The target is a conjectural metal ion binding transcriptional regulator from Pyrobaculum.

Target sequence: MIDRVLGSPTKIKIILTLLQHGEMNLTELVKRVGTTQRTTIEQLNQLIRYGVVEVRQIGRMKLYRLAKNEAVIKTAEALAKLDKWLAQISPHTALSSE

Starting nanobody: EVQLLESGGGEVQPGGSLRLSCAASGFTLSSYAMSWYRQAPGKQREWVSVIYVGGSTKYAESVKGRFTISRDNAKNTLYLQMSSLRAEDTAVYYCAKIEVKEDDGDSSYWGQGTLVTVKP

Structure prediction before any mutation:
Amino acid sequence: MIDRVLGSPTKIKIILTLLQHGEMNLTELVKRVGTTQRTTIEQLNQLIRYGVVEVRQIGRMKLYRLAKNEAVIKTAEALAKLDKWLAQISPHTALSSE
Amino acid sequence: EVQLLESGGGEVQPGGSLRLSCAASGFTLSSYAMSWYRQAPGKQREWVSVIYVGGSTKYAESVKGRFTISRDNAKNTLYLQMSSLRAEDTAVYYCAKIEVKEDDGDSSYWGQGTLVTVKP
């Protein structure tokens, strides 16, 4: 099941976006994820099916958030840590032809 | 066409039990997150419980330990076993298929509801 949750760049971006910014509506999520609404909805629905993302309804407004499950949050934090580390080591100054 | 039909509601005494059913057609129930909601007269609709594709469940604090959500994939049916019922559980109960849609990103499918009345 982990491959169904972490198996696409869009799913990972959704998870990291919700970790960083907290809950948000669909319009804001699509904007921050940076792909089409159709793709965002498709990938979001897969995360909802497995309970990685939760839907909270306030009147007519739906907000999406990471589940308040320890495994979900710690996994998202670990992914964010790795993403930050990758950004820090790239690009690196080439050593003289070594 | 997606259809959800709740049944099993009725009148019970405090402390009693009921089992609600939600028969699904038009989709495979086990492929989606499924929820129960309830709405008491004059109040807003309230989330009760959810079951996810992997089988994990969550409950509203007000029903933890008293209600159990489950499903029978062969019958394409969702259940809510309610026990230790209280007067505040009186409501119309709805099952819902949880799905975000393109048209406004804001749709869940609802059944007609089944009334549970717990006498004071």

All structures and binding outcomes here come from computation, not measurement.

S31N+I98H is predicted to be strongly deleterious relative to the starting nanobody. Binder S31 in CDR1 (numbering sequentially along the chain) only grazes target R49, while I98 in CDR3 lightly contacts target I48 and V55. A polar histidine may suit those hydrophobic neighbours poorly, but the variant has no reliable pose, and either mutation could be responsible.

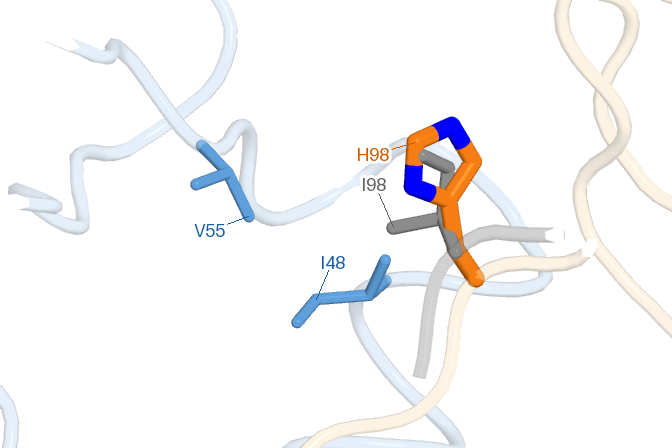
I98H beside target I48 and V55, with the old side chain gray, the new one orange and target residues blue. In every panel, a dashed line is a polar contact in that particular model; the text follows the consensus of the predictions, so the two can differ.

With Y52N+D106Q, predicted affinity falls sharply. Binder Y52 in CDR2 rests against target R49, Y50 and G51, whereas D106 in CDR3 just brushes target R60 and K62. The mutant cannot be placed with confidence, plausibly because asparagine cannot replace the broad surface of the aromatic ring.

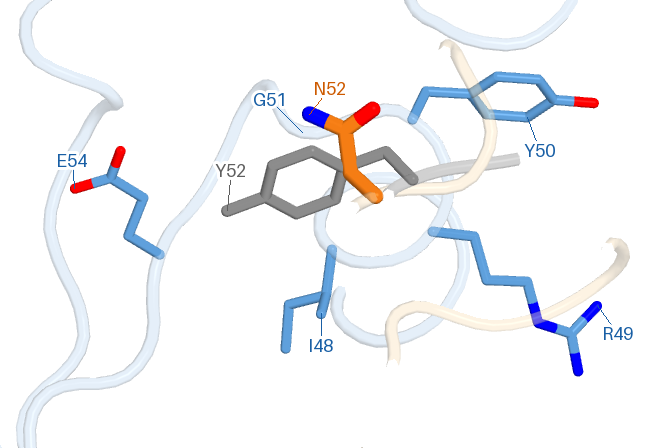
Y52N with target R49, Y50, G51 and E54.

S56R+S108F is predicted to be beneficial and becomes the current lead. Neither serine makes a stable target contact. Now binder R56 in CDR2 hydrogen bonds to the backbone of target G51, and F108 in CDR3 lies against target V55 and K62, whose aliphatic carbons are reasonable partners for a ring. Binder D106 also gains a backbone hydrogen bond to K62. Together these gains apparently outweigh binder V100 losing its packing against target L26, and binder E102 losing contacts with target Q37 and I41.

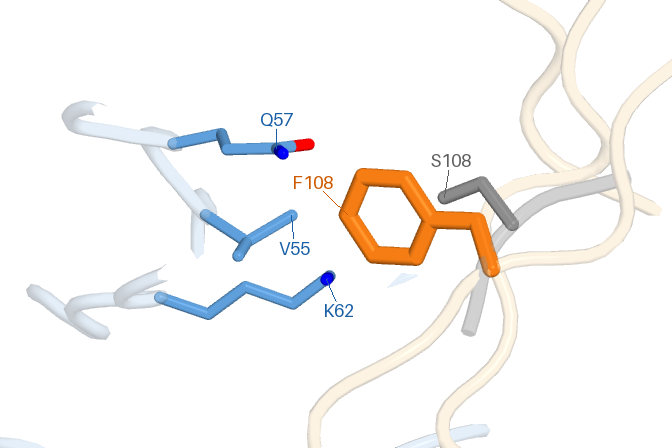
S108F with target V55, Q57 and K62.

Added to that lead, E99R+E102R is predicted to destabilize the complex severely. These CDR3 glutamates form salt bridges, E99 with target R49 and E102 with target R38. Reversing both charges would set arginines against arginines, so repulsion is a likely reason that no credible binding mode emerges.

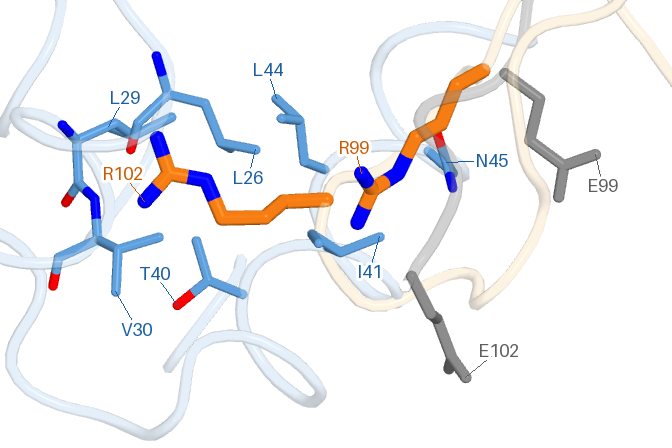
E99R+E102R overlaid on the earlier pose, with target L26, I41, L44 and N45.

The modelled interface deteriorates badly with Y32W+V53Q+S107T. Binder Y32 and V53 both lean on target R49, and V53 adds a backbone-to-backbone hydrogen bond with it and contacts target Y50. Binder S107 only skims target K62. Larger side chains may crowd the R49 region, though there is no dependable pose to check.

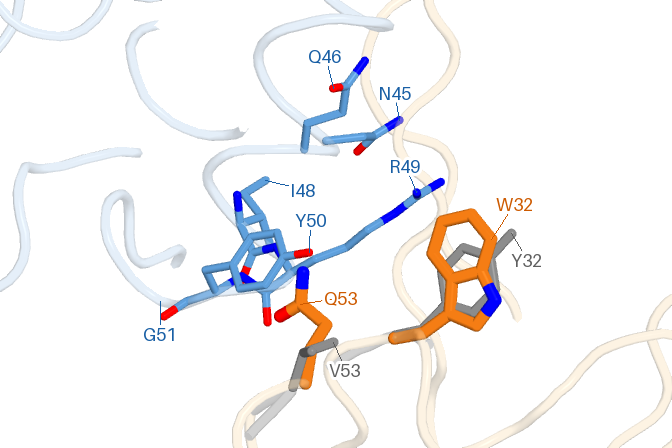
Y32W+V53Q overlaid on the earlier pose, near target I48, R49 and Y50.

Y52R+D106H+S107A is predicted to be very harmful, leaving the binder's placement uncertain. In the current lead, Y52 sits against target Y50 and G51, D106 makes its backbone hydrogen bond to target K62, and S107 is marginal. This second replacement of Y52 suggests that the ring matters, but both designs also change D106.

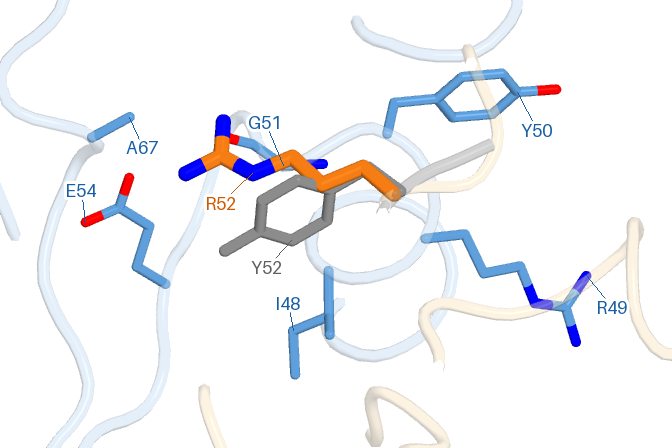
Y52R overlaid on the earlier pose, near target R49, Y50, G51 and E54.

Predicted affinity falls with K58N+F108L. Binder K58 in CDR2 forms a salt bridge with target E54 but also lies near the like-charged target R65; asparagine keeps only a faint contact with E54. Binder L108 loses the phenylalanine's hold on target V55 and K62, perhaps for lack of reach, and the D106 hydrogen bond goes too. Extra packing by binder V100 and E102 does not appear to compensate.

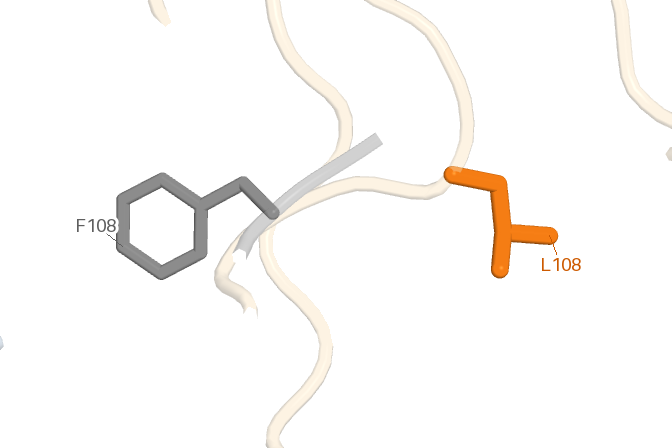
F108L, with the old binder overlaid on the new pose.

K58H+G105E+D106Y is predicted to be highly deleterious. Besides changing the binder residues that pair with target E54 and K62, it replaces G105, a CDR3 glycine in glancing contact with target L26, K62 and Y64. There may be little room for glutamate there, but without a trustworthy pose the cause stays open.

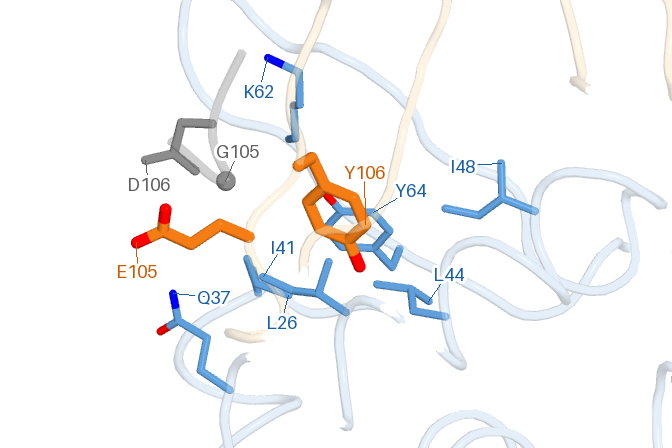
G105E+D106Y overlaid on the earlier pose, with target L26, K62 and Y64.

With S31E+K58S+E102D, the modelled interface improves, and this design takes over as the current lead. Binder position 31 still only grazes target R49. The salt bridges from binder 58 to target E54 and from binder 102 to target R38 both disappear, leaving light contacts with target R56 and I41, respectively. Meanwhile the framework engages: binder Y37 hydrogen bonds to the backbone of target Q57, and binder W47 settles against target R56. The shorter side chains may allow this closer seating, although no mutation is tested alone.

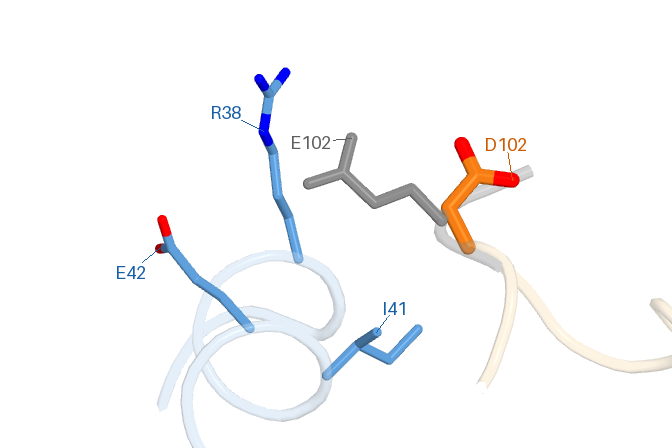
E102D with target R38, I41 and E42.

G54L+S107A is predicted to stabilize the complex greatly, and both mutations carry forward. Binder G54 in CDR2 has no persistent contact, whereas leucine reaches target M1 and Y50, good hydrophobic partners for it. Binder A107, like the serine, stays peripheral, brushing target V55, K62 and Y64. Binder Y52 now packs against and hydrogen bonds to target E54, while Y52 and V53 give up packing on target Y50, and binder Y32 loosens from target R49. The leucine looks like the main contributor, but that is an inference.

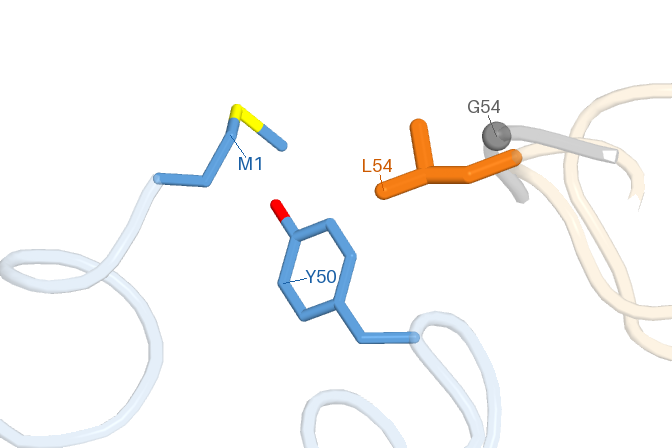
G54L with target M1 and Y50.

A107F+F108L sends predicted affinity steeply down. Binder F108 in the current lead spans target V55, R56, Q57 and K62. Moved to 107, the ring recovers only V55 and K62, and L108 makes no lasting contact. The framework contacts of Y37 and W47 vanish as well, despite restored packing around target R49 and Y50. The ring's exact position seems to matter.

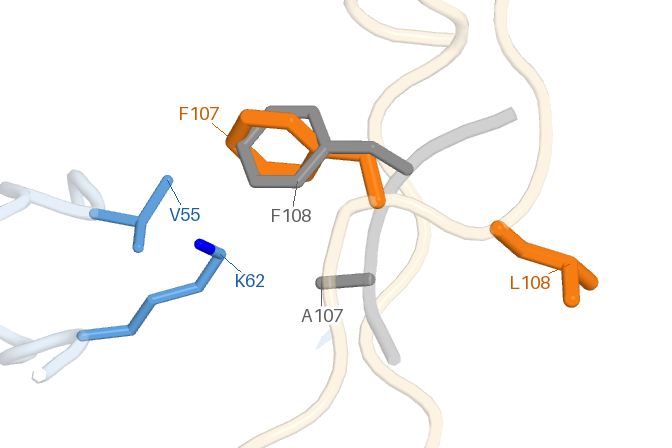
A107F+F108L near target V55 and K62, with the old binder overlaid on the new pose.

E31D+D103Y+A107E is predicted to be markedly harmful. Binder D31 remains at the edge of target R49, Y103 just reaches target Q37 from a previously unengaged position, and E107 gains a hydrogen bond to target Q57. However, binder Y52 loses its interactions with target E54, and F108 its packing against target R56. The added contacts may come at the cost of a better overall fit.

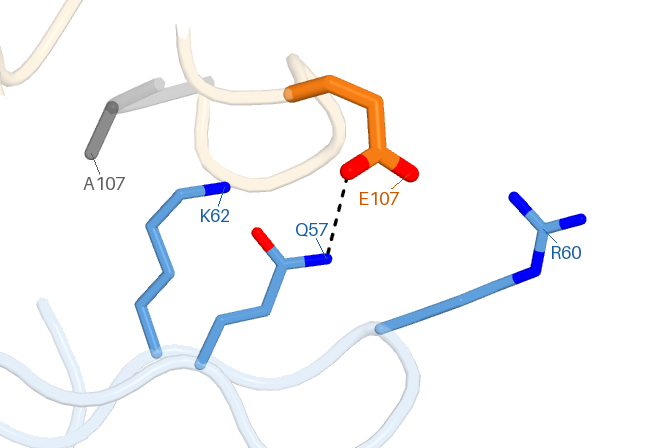
A107E near target Q57, R60 and K62, with the old binder overlaid on the new pose.

For A33L+S58K+K101Y, the modelled interface deteriorates drastically, with no convincing pose. Binder A33 in CDR1 lightly touches target I48, K101 in CDR3 skims target L26 and I41, and S58 has no stable contact. Earlier leads accommodate lysine at 58, so added bulk at 33 or 101 is the more natural suspect.

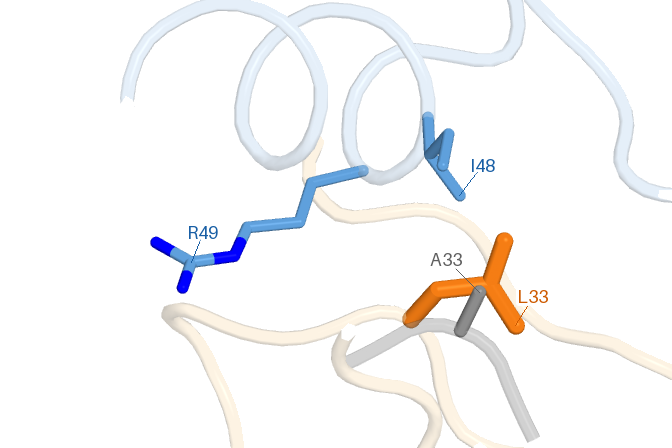
A33L with target I48 and R49.

A33F+G105D+F108D is predicted to destabilize the complex heavily. It enlarges binder A33 beside target I48, replaces the glycine near target K62, and swaps the well-packed F108 ring for a small, charged group. Any of these could explain why the binder no longer finds a reliable position.

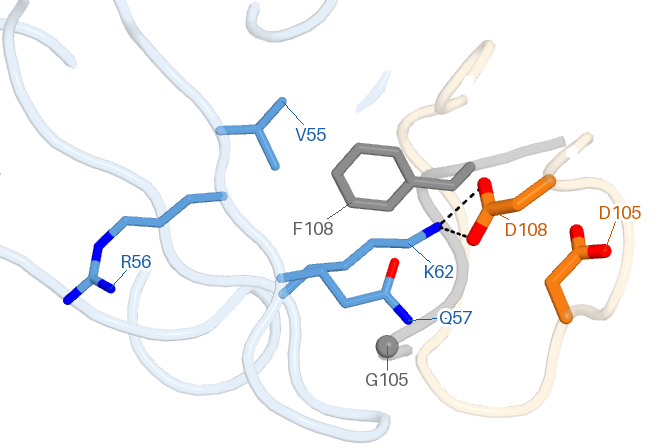
G105D+F108D with target V55, R56, Q57 and K62.

Predicted affinity drops a long way with E99P+V100W+D102L. Binder V100 nestles among target L26, I41, L44, N45 and Y64, with a backbone hydrogen bond to N45, and tryptophan is probably too large for that pocket. Proline at the lightly engaged position 99 could also distort CDR3, where D102 makes a backbone hydrogen bond to target Q37. The new pose is too uncertain to tell.

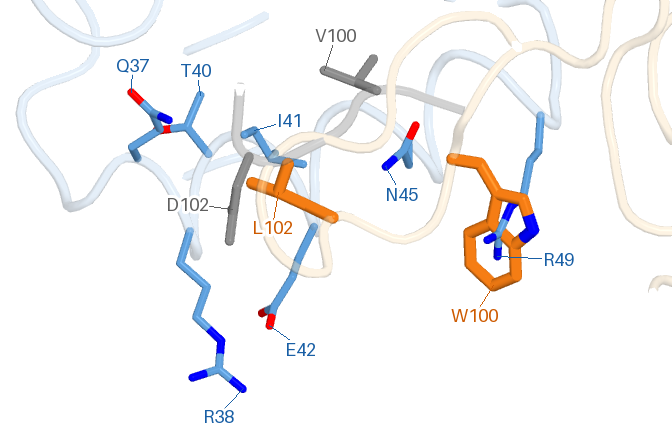
V100W+D102L overlaid on the earlier pose, with target Q37, R38, I41 and N45.

E31W+Y32W+V100N is predicted to be severely deleterious and yields no well-defined complex. Binder E31 and Y32 only brush target R49, while V100 fills its largely hydrophobic pocket. Asparagine is close to valine in size but costly to bury, which may explain the result, although the two tryptophans could contribute.

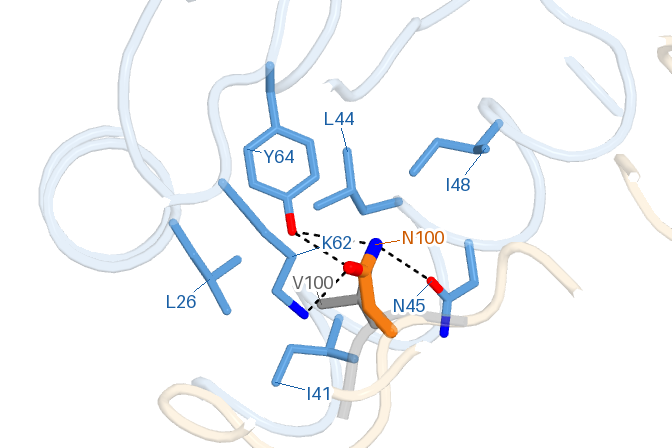
V100N with target L26, I41, L44, N45 and Y64.

The best design overall is S31E+G54L+S56R+K58S+E102D+S107A+S108F, with a confidently modelled interface and predicted binding far better than that of the starting nanobody.

Its sequence: EVQLLESGGGEVQPGGSLRLSCAASGFTLSEYAMSWYRQAPGKQREWVSVIYVLGRTSYAESVKGRFTISRDNAKNTLYLQMSSLRAEDTAVYYCAKIEVKDDDGDAFYWGQGTLVTVKP

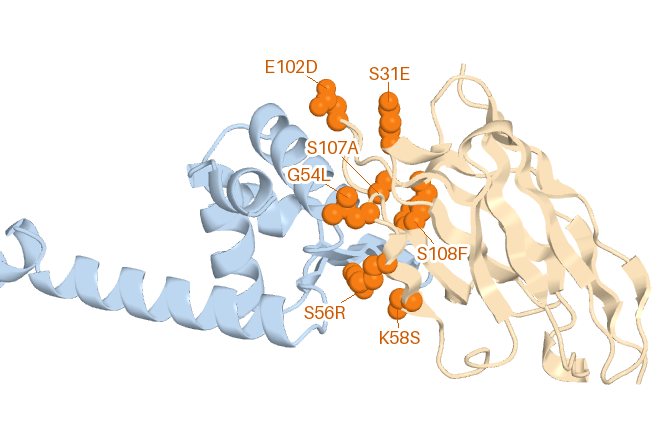
The final complex, with the target pale blue, the binder pale orange and side chains that differ from the start as orange spheres.

For this target, the predictions favor well-fitted hydrophobic side chains on the binder: a compact valine at 100 for the pocket around target L26, I41 and L44, isoleucine at 98 against target V55, phenylalanine at 108 across target V55 to Q57 and K62, and leucine at 54 against target M1 and Y50. They also favor polar anchors, with binder Y52 and R56 engaging target E54, and backbone hydrogen bonds linking binder V53, V100 and D102 to target R49, N45 and Q37, respectively. Framework Y37 and W47 extend the interface over target Q57 and R56.

Since every mutation comes in a combination, the cautions are inferences. The predictions disfavor designs that remove the rings at binder 52 or 108, enlarge A33, put acids at 105, make 100 bulky or polar, or point arginines from 99 and 102 toward target R49 and R38. They do not require every salt bridge to be kept: those from binder 58 and 102 are lost in a design whose modelled interface improves.